# Minibinder substitutions against holo-[acyl-carrier-protein] synthase

The target is holo-[acyl-carrier-protein] synthase from Pseudomonadota.

Target sequence: MILGIGTDLVDSRRIANSLDRFGARFETRIFTEKEIETARNRPDPSLFYAKRFAVKEAVYKALSAAEVAGLGWREAETLNDPNGAPRLHLSGGCKTALERLTPEGYKASIHISLSDELPYAQAFVVISASMIQTGI

Starting binder, the first parent: QEFRYIIPKDDDEDEKEVLEWLIKWIINRFAGIDFDDIDVDVDVDGDDEFISGNYRVIVRLINIDGEEKFLIIVRRLPQ

In silico complex, binder last:
Amino acid sequence: MILGIGTDLVDSRRIANSLDRFGARFETRIFTEKEIETARNRPDPSLFYAKRFAVKEAVYKALSAAEVAGLGWREAETLNDPNGAPRLHLSGGCKTALERLTPEGYKASIHISLSDELPYAQAFVVISASMIQTGI
Amino acid sequence: QEFRYIIPKDDDEDEKEVLEWLIKWIINRFAGIDFDDIDVDVDVDGDDEFISGNYRVIVRLINIDGEEKFLIIVRRLPQ
């Protein structure tokens, strides 16, 4: 079953302006250390950050039914696996929100898709749940 | 309808300016108010509250597990 859906569109030029103005103080409030390290190795860090920011915002929208106190941007971390596929990791309040959203006896799964057309980055997030199998 | 964000609190030199920039980001993205028309002047050492367009913005200084953080709430005003 579907527990939540979220999408977001981010203008990478606004990310670039924030980086130009505040540098690390902007980065460390939004992005994790691993996301920042990865961005440093990209030809266009602003587009990379825009994609990660779009995921964070899409996740917030997908979790909105959980009625939590608040969500931290660093609690939704997107890293690429060795095959280049993006993988989302939730922590803190985002993880708690996912647990609240997930019915008892069910396991949640998060599916993400990223796209870009400069200067825009887009993320799409689907949260699904399936019944936990109790037999072996 | 409201949007709630938790932002780390740092003792950095420009903390107030960075917080105000992030609040403008939130208002622009969810309220649709032009970024250049958003005027934000918040207290980084306490709670604050103001109206921007059709939205009430609430800034709370909170403590989670011994760490100070900002809770930013953007709430749509009644018609």

All structures and binding effects here are computed, not measured.

## The first strand and helix

Does F3D/L22M tend to improve or spoil predicted binding?

Result: It seems to do neither, so the parent stays. Binder Phe3 rests against target Tyr60, which Asp3 only grazes. Binder Met22 keeps leucine's contact with target Arg29 but trades Phe26 and Ile30 for Trp73, suggesting that another flexible hydrophobic side chain can serve here.

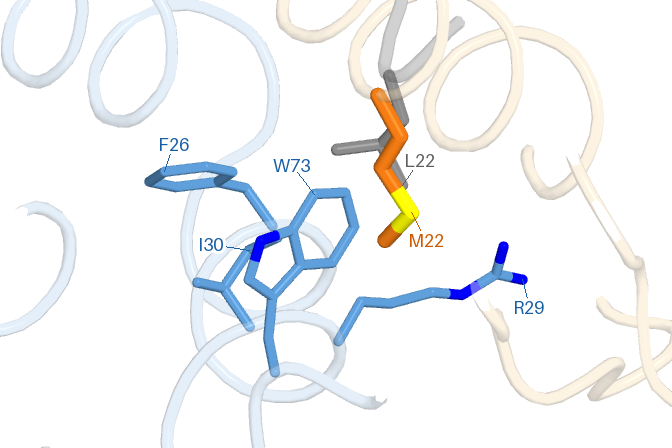
L22M beside target Phe26, Arg29, Ile30 and Trp73, with the old side chain gray, the new one orange and target residues blue. In every panel, a dashed line is a polar contact in that particular model; the discussion ignores those that don't recur across predictions.

Could R4L/R29K give the binder a tighter modelled hold?

Result: No, the hold stays similar, and the parent is kept. Binder Leu4 loses arginine's hydrogen bond to target Ala69 but preserves the backbone bonds to Tyr60 and Leu71. Binder Lys29, positive like the arginine it replaces, still pairs with target Asp8.

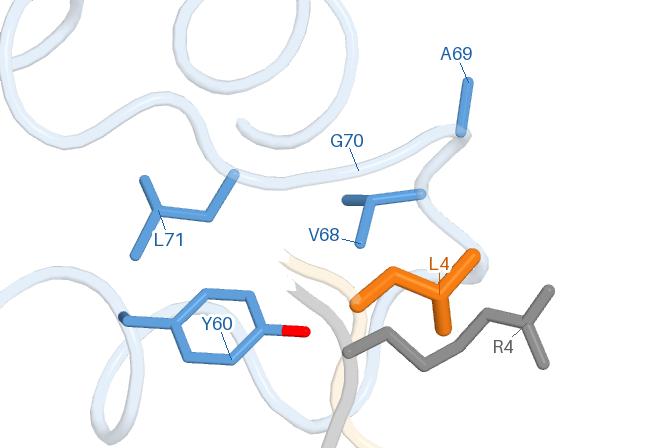
R4L beside target Tyr60, Ala69, Gly70 and Leu71.

Plainly, is D10E/E15A predicted to help or harm binding?

Result: Neither, really, and the parent stands. Binder Glu10 maintains aspartate's salt bridge to target Arg29. Binder Glu15 only brushes that arginine, so alanine probably has little to lose.

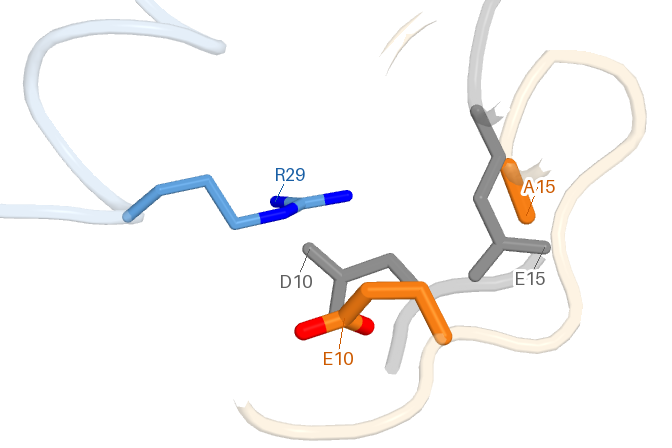
D10E/E15A beside target Arg29.

If the parent acquires Y5A/E17W/W21T, which way does predicted binding move?

Result: Downward, most likely. In the parent, binder Tyr5 hydrogen-bonds to target Glu57 and lies against Trp73, binder Glu17 pairs with target Arg21, and binder Trp21 contacts target Ser18, Arg21 and Phe22. The mutant cannot be placed reliably, so its contacts are unknown.

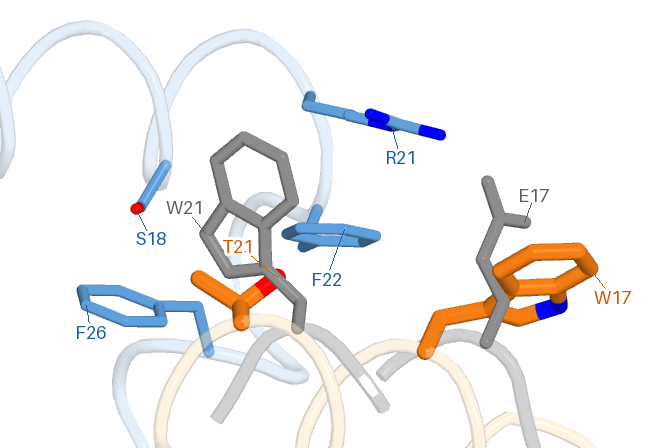
E17W/W21T beside target Ser18, Arg21, Phe22 and Phe26.

Is the Y5N/V18Y mutant expected to bind less well than the parent?

Result: Yes, less well, and its position on the target is uncertain. Binder Asn5 lacks the ring that meets target Trp73, while binder Tyr18 may be too large for valine's place against target Phe22, Arg25 and Arg29. Either could be responsible.

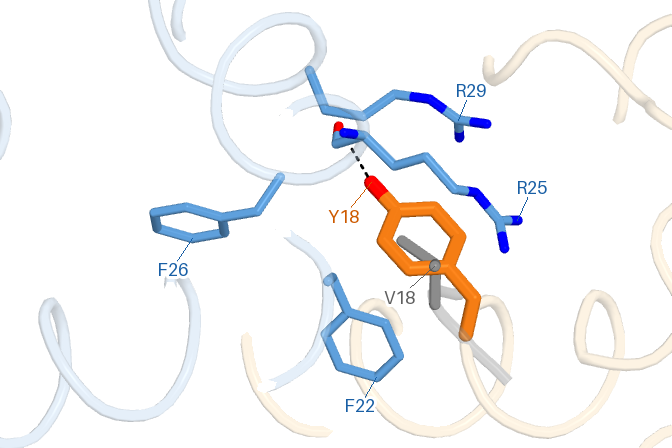
V18Y beside target Phe22, Arg25, Phe26 and Arg29.

Does R4W/V18S/W25V tend to improve or spoil computed binding?

Result: It tends to spoil it badly, leaving no trustworthy bound structure. The parent's Trp25 lies against target Arg14, Ile15 and Phe53 and hydrogen-bonds to Ser18. Shrinking it while making binder Val18 polar plausibly strips the helix of hydrophobic contact, though R4W may also contribute.

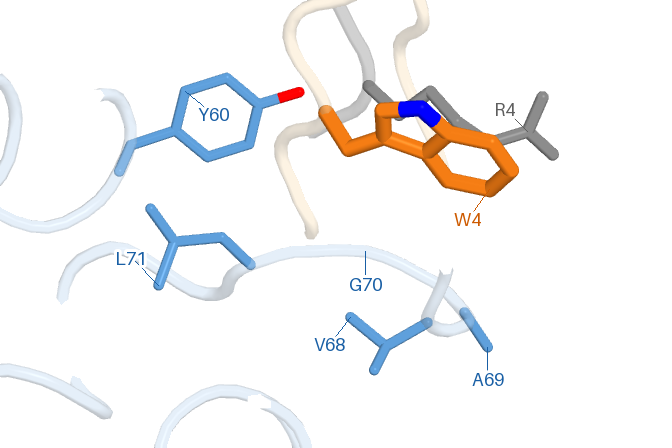
R4W beside target Tyr60, Ala69, Gly70 and Leu71.

Could R4M/Y5V/V18K tighten the predicted hold?

Result: No, the hold is far looser, and the model settles on no clear arrangement. Binder Val5 cannot make tyrosine's hydrogen bond to target Glu57, and binder Lys18 would bring positive charge toward target Arg25 and Arg29. Both are likelier causes than R4M, given that leucine is tolerated at position 4.

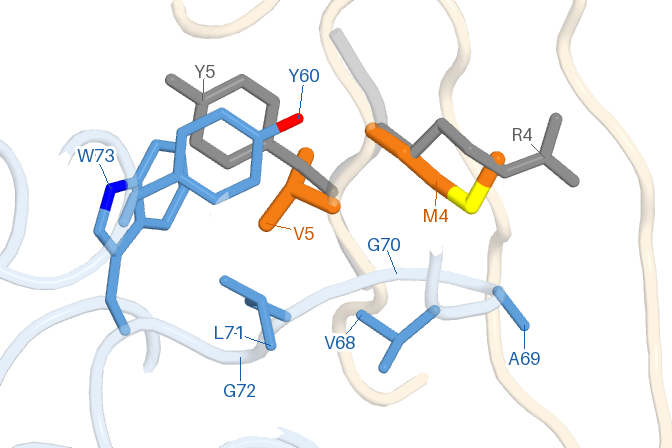
R4M/Y5V, laid onto the parent's pose, beside target Tyr60, Ala69, Leu71 and Trp73.

In plain terms, does F3R/F70Y help or harm modelled binding?

Result: It helps, and this mutant becomes the parent. Binder Arg3 keeps phenylalanine's contact with target Tyr60 and adds a salt bridge to Glu57, despite the target's positive Lys61 nearby. Binder Glu15 also pairs with target Arg29. Binder position 70 makes no lasting target contact before or after, but its share cannot be separated.

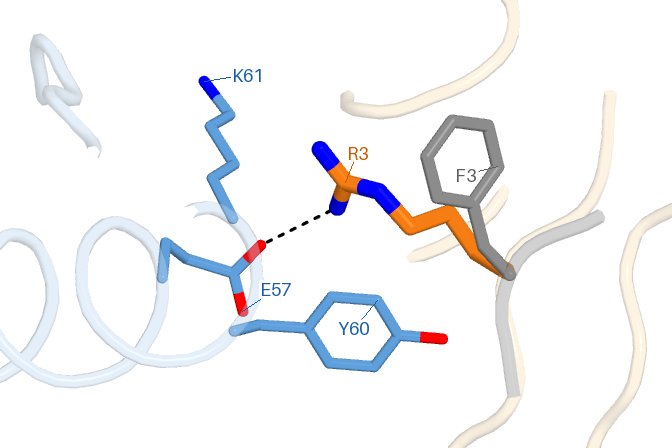
F3R beside target Glu57, Tyr60 and Lys61.

Suppose the parent takes on Y5L/W25Y/L71M: where does predicted binding go?

Result: Downward, most likely. Binder Leu5 still reaches target Trp73 but gives up tyrosine's hydrogen bond to Glu57. Binder Tyr25 keeps target Arg14 and Phe53 while losing tryptophan's contacts with Ile15 and Phe26. Closer contact between binder Met71 and target Ala69 apparently does not compensate.

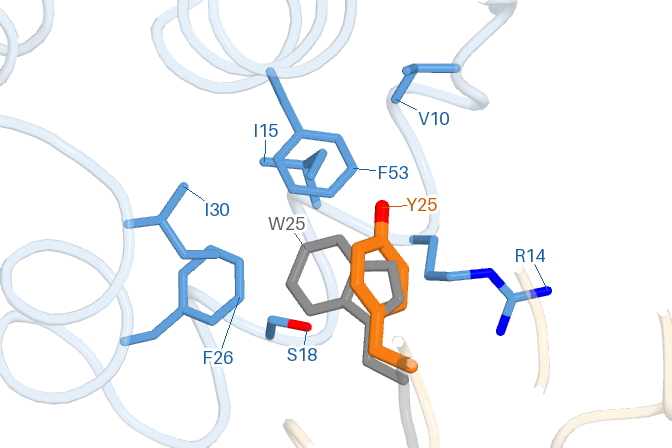
W25Y beside target Arg14, Ile15, Phe26 and Phe53.

## Around the target's Gly70 loop, Arg21 and Asp8

Is I6H/D14L/R29L expected to bind less well than the parent?

Result: No, it is predicted to bind better and becomes the parent. Binder His6 keeps isoleucine's backbone pairing with target Leu71 and adds hydrogen bonds to Glu75 and the Gly72 backbone. Binder Leu14 and Leu29 give up salt bridges to target Arg25 and Asp8, respectively, but stay in contact with the target. The histidine's gains may outweigh those losses.

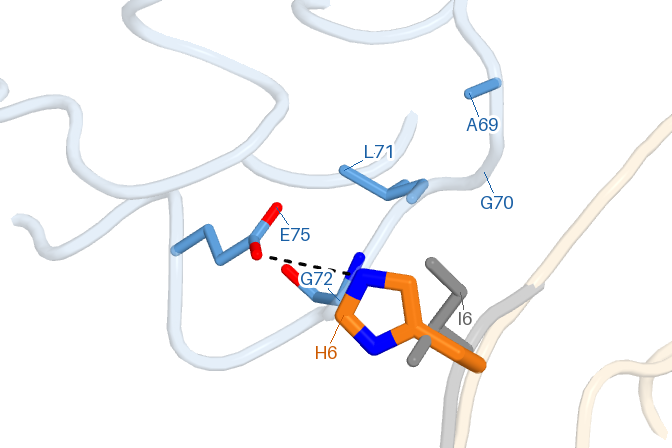
I6H beside target Gly70, Leu71, Gly72 and Glu75.

Does W21E/L29R tend to improve or spoil predicted binding?

Result: It tends to improve it, and both substitutions carry forward. Binder Glu21 retains tryptophan's contacts with target Ser18 and Phe22 and forms a salt bridge with Arg21. The restored binder Arg29 regains its bonds to target Asp8 and the Leu9 backbone. Each new charge meets an opposite one, so either may contribute.

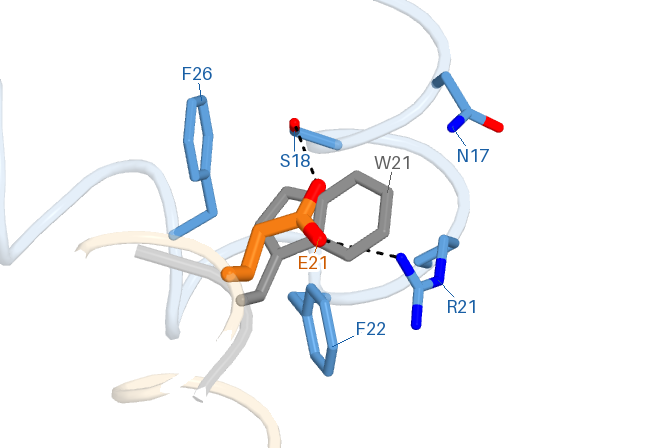
W21E beside target Ser18, Arg21 and Phe22.

Could H6D/V40P give a tighter computed hold?

Result: No, a looser one. Binder Asp6 keeps the backbone pairing but loses histidine's side-chain hydrogen bonds and sits near target Glu75, which probably repels it. Binder position 40 stays off the interface, though proline could affect the fold.

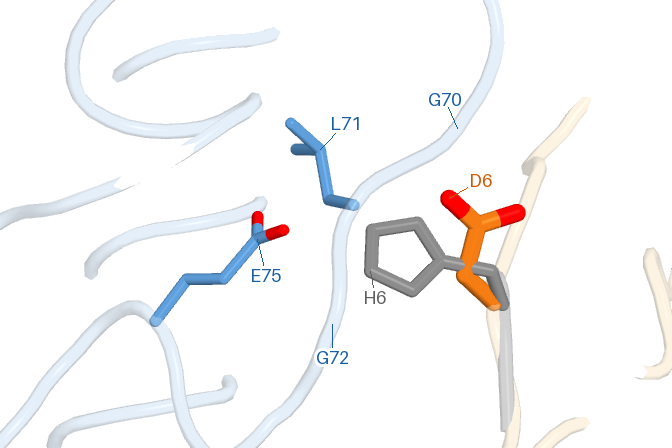
H6D beside target Gly70, Leu71, Gly72 and Glu75.

## Around target Phe26 and Trp73

Put simply, is L22D/R29M predicted to help or harm binding?

Result: It harms it greatly, and the binder shifts. Binder Asp22 pairs with target Arg25 and Arg29 but abandons leucine's contacts with Phe26, Ile30 and Trp73. Binder Met29 loses the salt bridge to target Asp8. Since an improved mutant with Leu29 also lacks that bridge, charge in the hydrophobic patch is the stronger suspect.

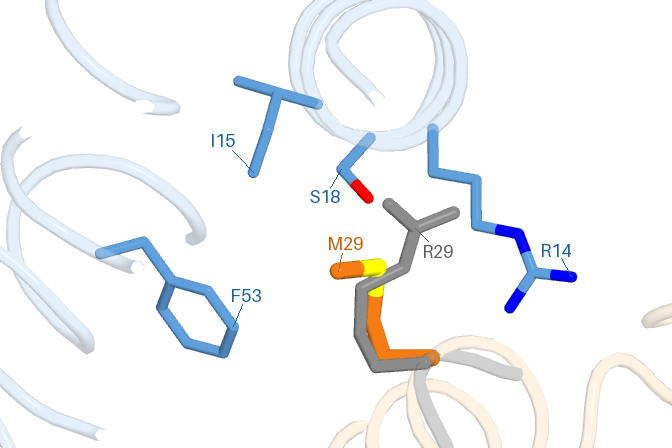
R29M, with the parent laid onto the new pose, beside target Arg14, Ile15, Ser18 and Phe53.

If the parent acquires P8Y/V18F/E21T, which way does modelled binding move?

Result: Sharply downward, most likely. Binder Tyr8 adds a hydrogen bond to target Thr28, but binder Thr21 loses glutamate's bonds to target Ser18 and Arg21. Binder Phe18 trades target Arg25 for Phe26, which binder Leu22 no longer reaches, so the larger ring may be crowding its neighbor.

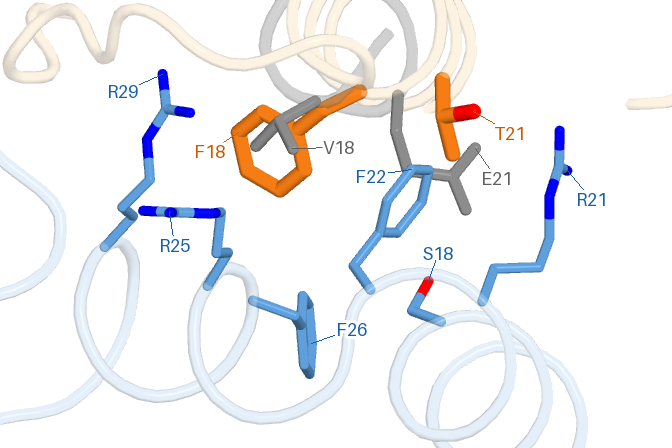
V18F/E21T beside target Ser18, Arg21, Phe22, Arg25, Phe26 and Arg29.

Is Y5H/L22E expected to bind less well than the parent?

Result: Yes, far less well, with no dependable placement. Binder Glu22 would put charge where leucine meets target Phe26, Ile30 and Trp73. Binder His5 may also fall short of tyrosine's reach across target Glu57, Tyr60 and Trp73.

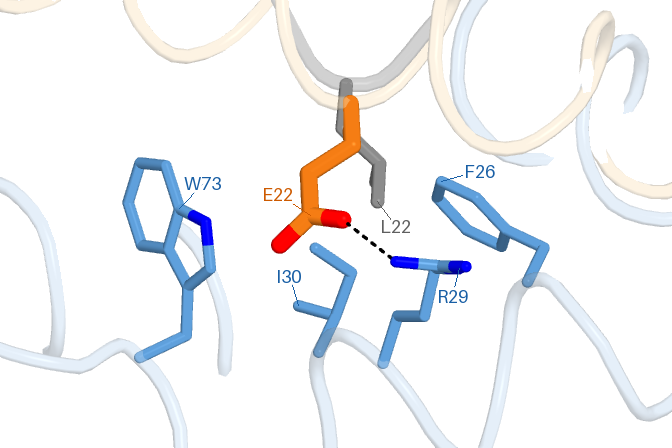
L22E beside target Phe26, Arg29, Ile30 and Trp73.

Does Y5R/I7E tend to improve or spoil computed binding?

Result: It tends to spoil it severely. Binder Tyr5 and Ile7 both lean on target Trp73, whereas neither charged replacement holds any contact. The binder moves, and its strand loses contacts with target Tyr60 and Ala69, suggesting that these uncharged side chains help seat it.

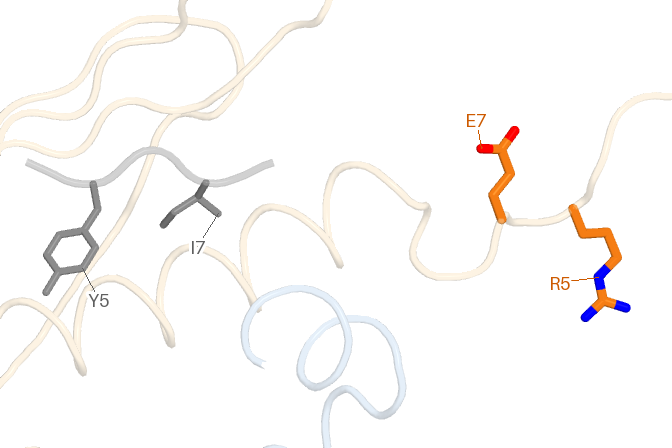
Y5R/I7E, with the parent laid onto the new pose and no target residue near enough to draw.

## Around target Phe53 and Arg14

Could Y5F/R29E/L71E tighten the predicted hold?

Result: No, it loosens it. Binder Phe5 keeps contact with target Tyr60 and Trp73 but lacks the hydroxyl that bonds to Glu57. Binder Glu29 replaces arginine's salt bridge with likely repulsion from target Asp8 and Glu57. Binder Glu71 loses only a glancing contact with target Ala69.

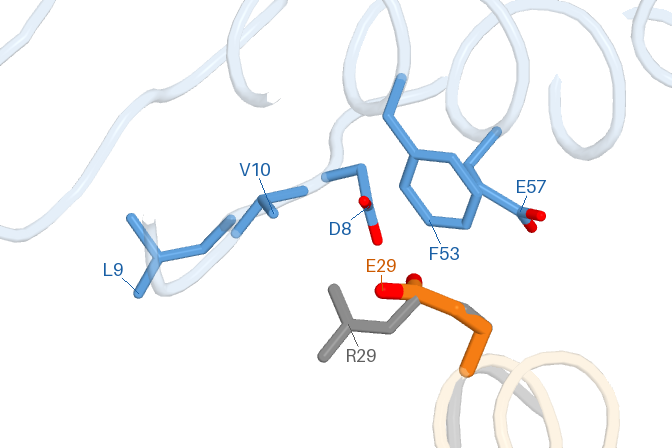
R29E beside target Asp8, Leu9, Phe53 and Glu57.

Plainly, does R4K/R29Y/L71V help or harm modelled binding?

Result: It harms it greatly. Binder Tyr29 touches target Asp8 and Glu57 but loses arginine's salt bridge and its contacts with target Leu9 and Phe53. Binder Lys4 keeps its backbone bonds, but both it and Val71 lose touch with target Ala69. These contacts do not clearly explain so large a drop.

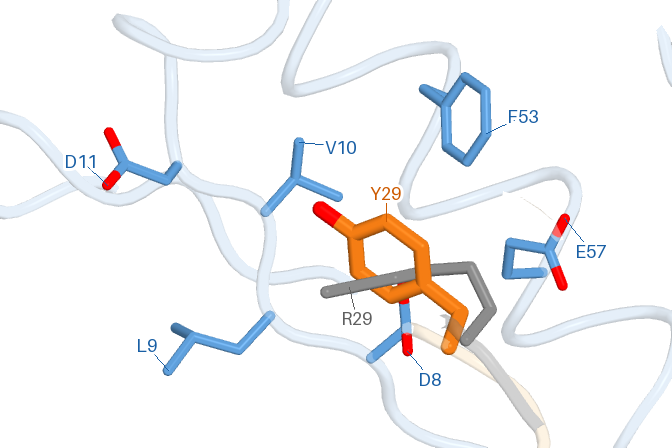
R29Y beside target Asp8, Leu9, Phe53 and Glu57.

Suppose the parent takes on W25F/F35D: where does predicted binding go?

Result: Steeply downward, most likely. Binder Phe25 keeps tryptophan's packing partners but cannot hydrogen-bond to target Ser18. Binder Asp35 loses phenylalanine's contact with target Arg14, and binder Asp34 now lies near the like-charged target Asp11. Either substitution could drive the loss.

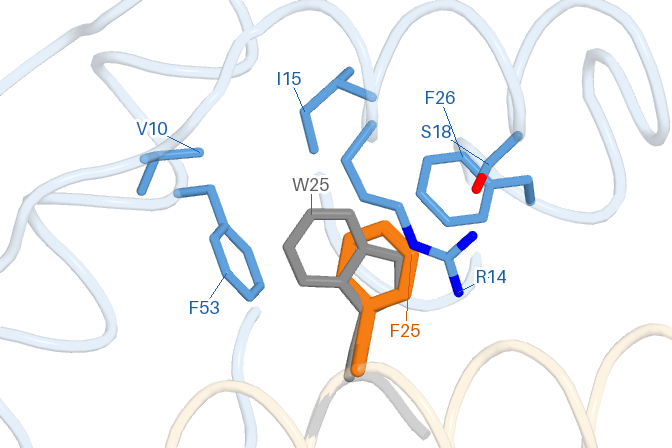
W25F beside target Arg14, Ile15, Ser18, Phe26 and Phe53.

## The whole interface

The best design overall is the parent formed by W21E/L29R. It differs from the start by F3R/I6H/D14L/W21E/F70Y, has a confidently modelled interface, and is predicted to bind far better.

Final sequence: QERRYHIPKDDDELEKEVLEELIKWIINRFAGIDFDDIDVDVDVDGDDEFISGNYRVIVRLINIDGEEKYLIIVRRLPQ

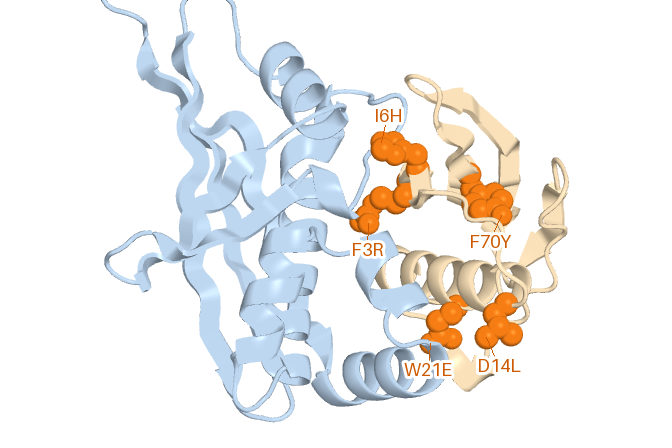
The final complex, with the target pale blue, the binder pale orange and side chains that differ from the start as orange spheres.

Along the binder's first strand, the predictions favor backbone pairing of positions 4 and 6 with target Leu71. They favor a tyrosine at 5 that reaches target Glu57 and Trp73, a histidine at 6 that bonds to target Gly72 and Glu75, and a hydrophobic residue at 7.

On the binder's helix, they favor a compact Val18, leucine or methionine at 22, and Trp25 spanning target Ile15, Phe26 and Phe53, with binder Phe35 in the next loop against target Arg14. Matching charges surround this core: binder Asp10 and Glu15 face target Arg29, binder Glu21 faces target Arg21, and binder Arg29 faces target Asp8, although that last pair appears dispensable.

Because every mutant combines substitutions, these preferences are inferences. The predictions argue against replacing binder Tyr5, shrinking Trp25, putting bulky or polar residues at 18, or placing acids at binder positions 6, 7, 22, 29 and 35.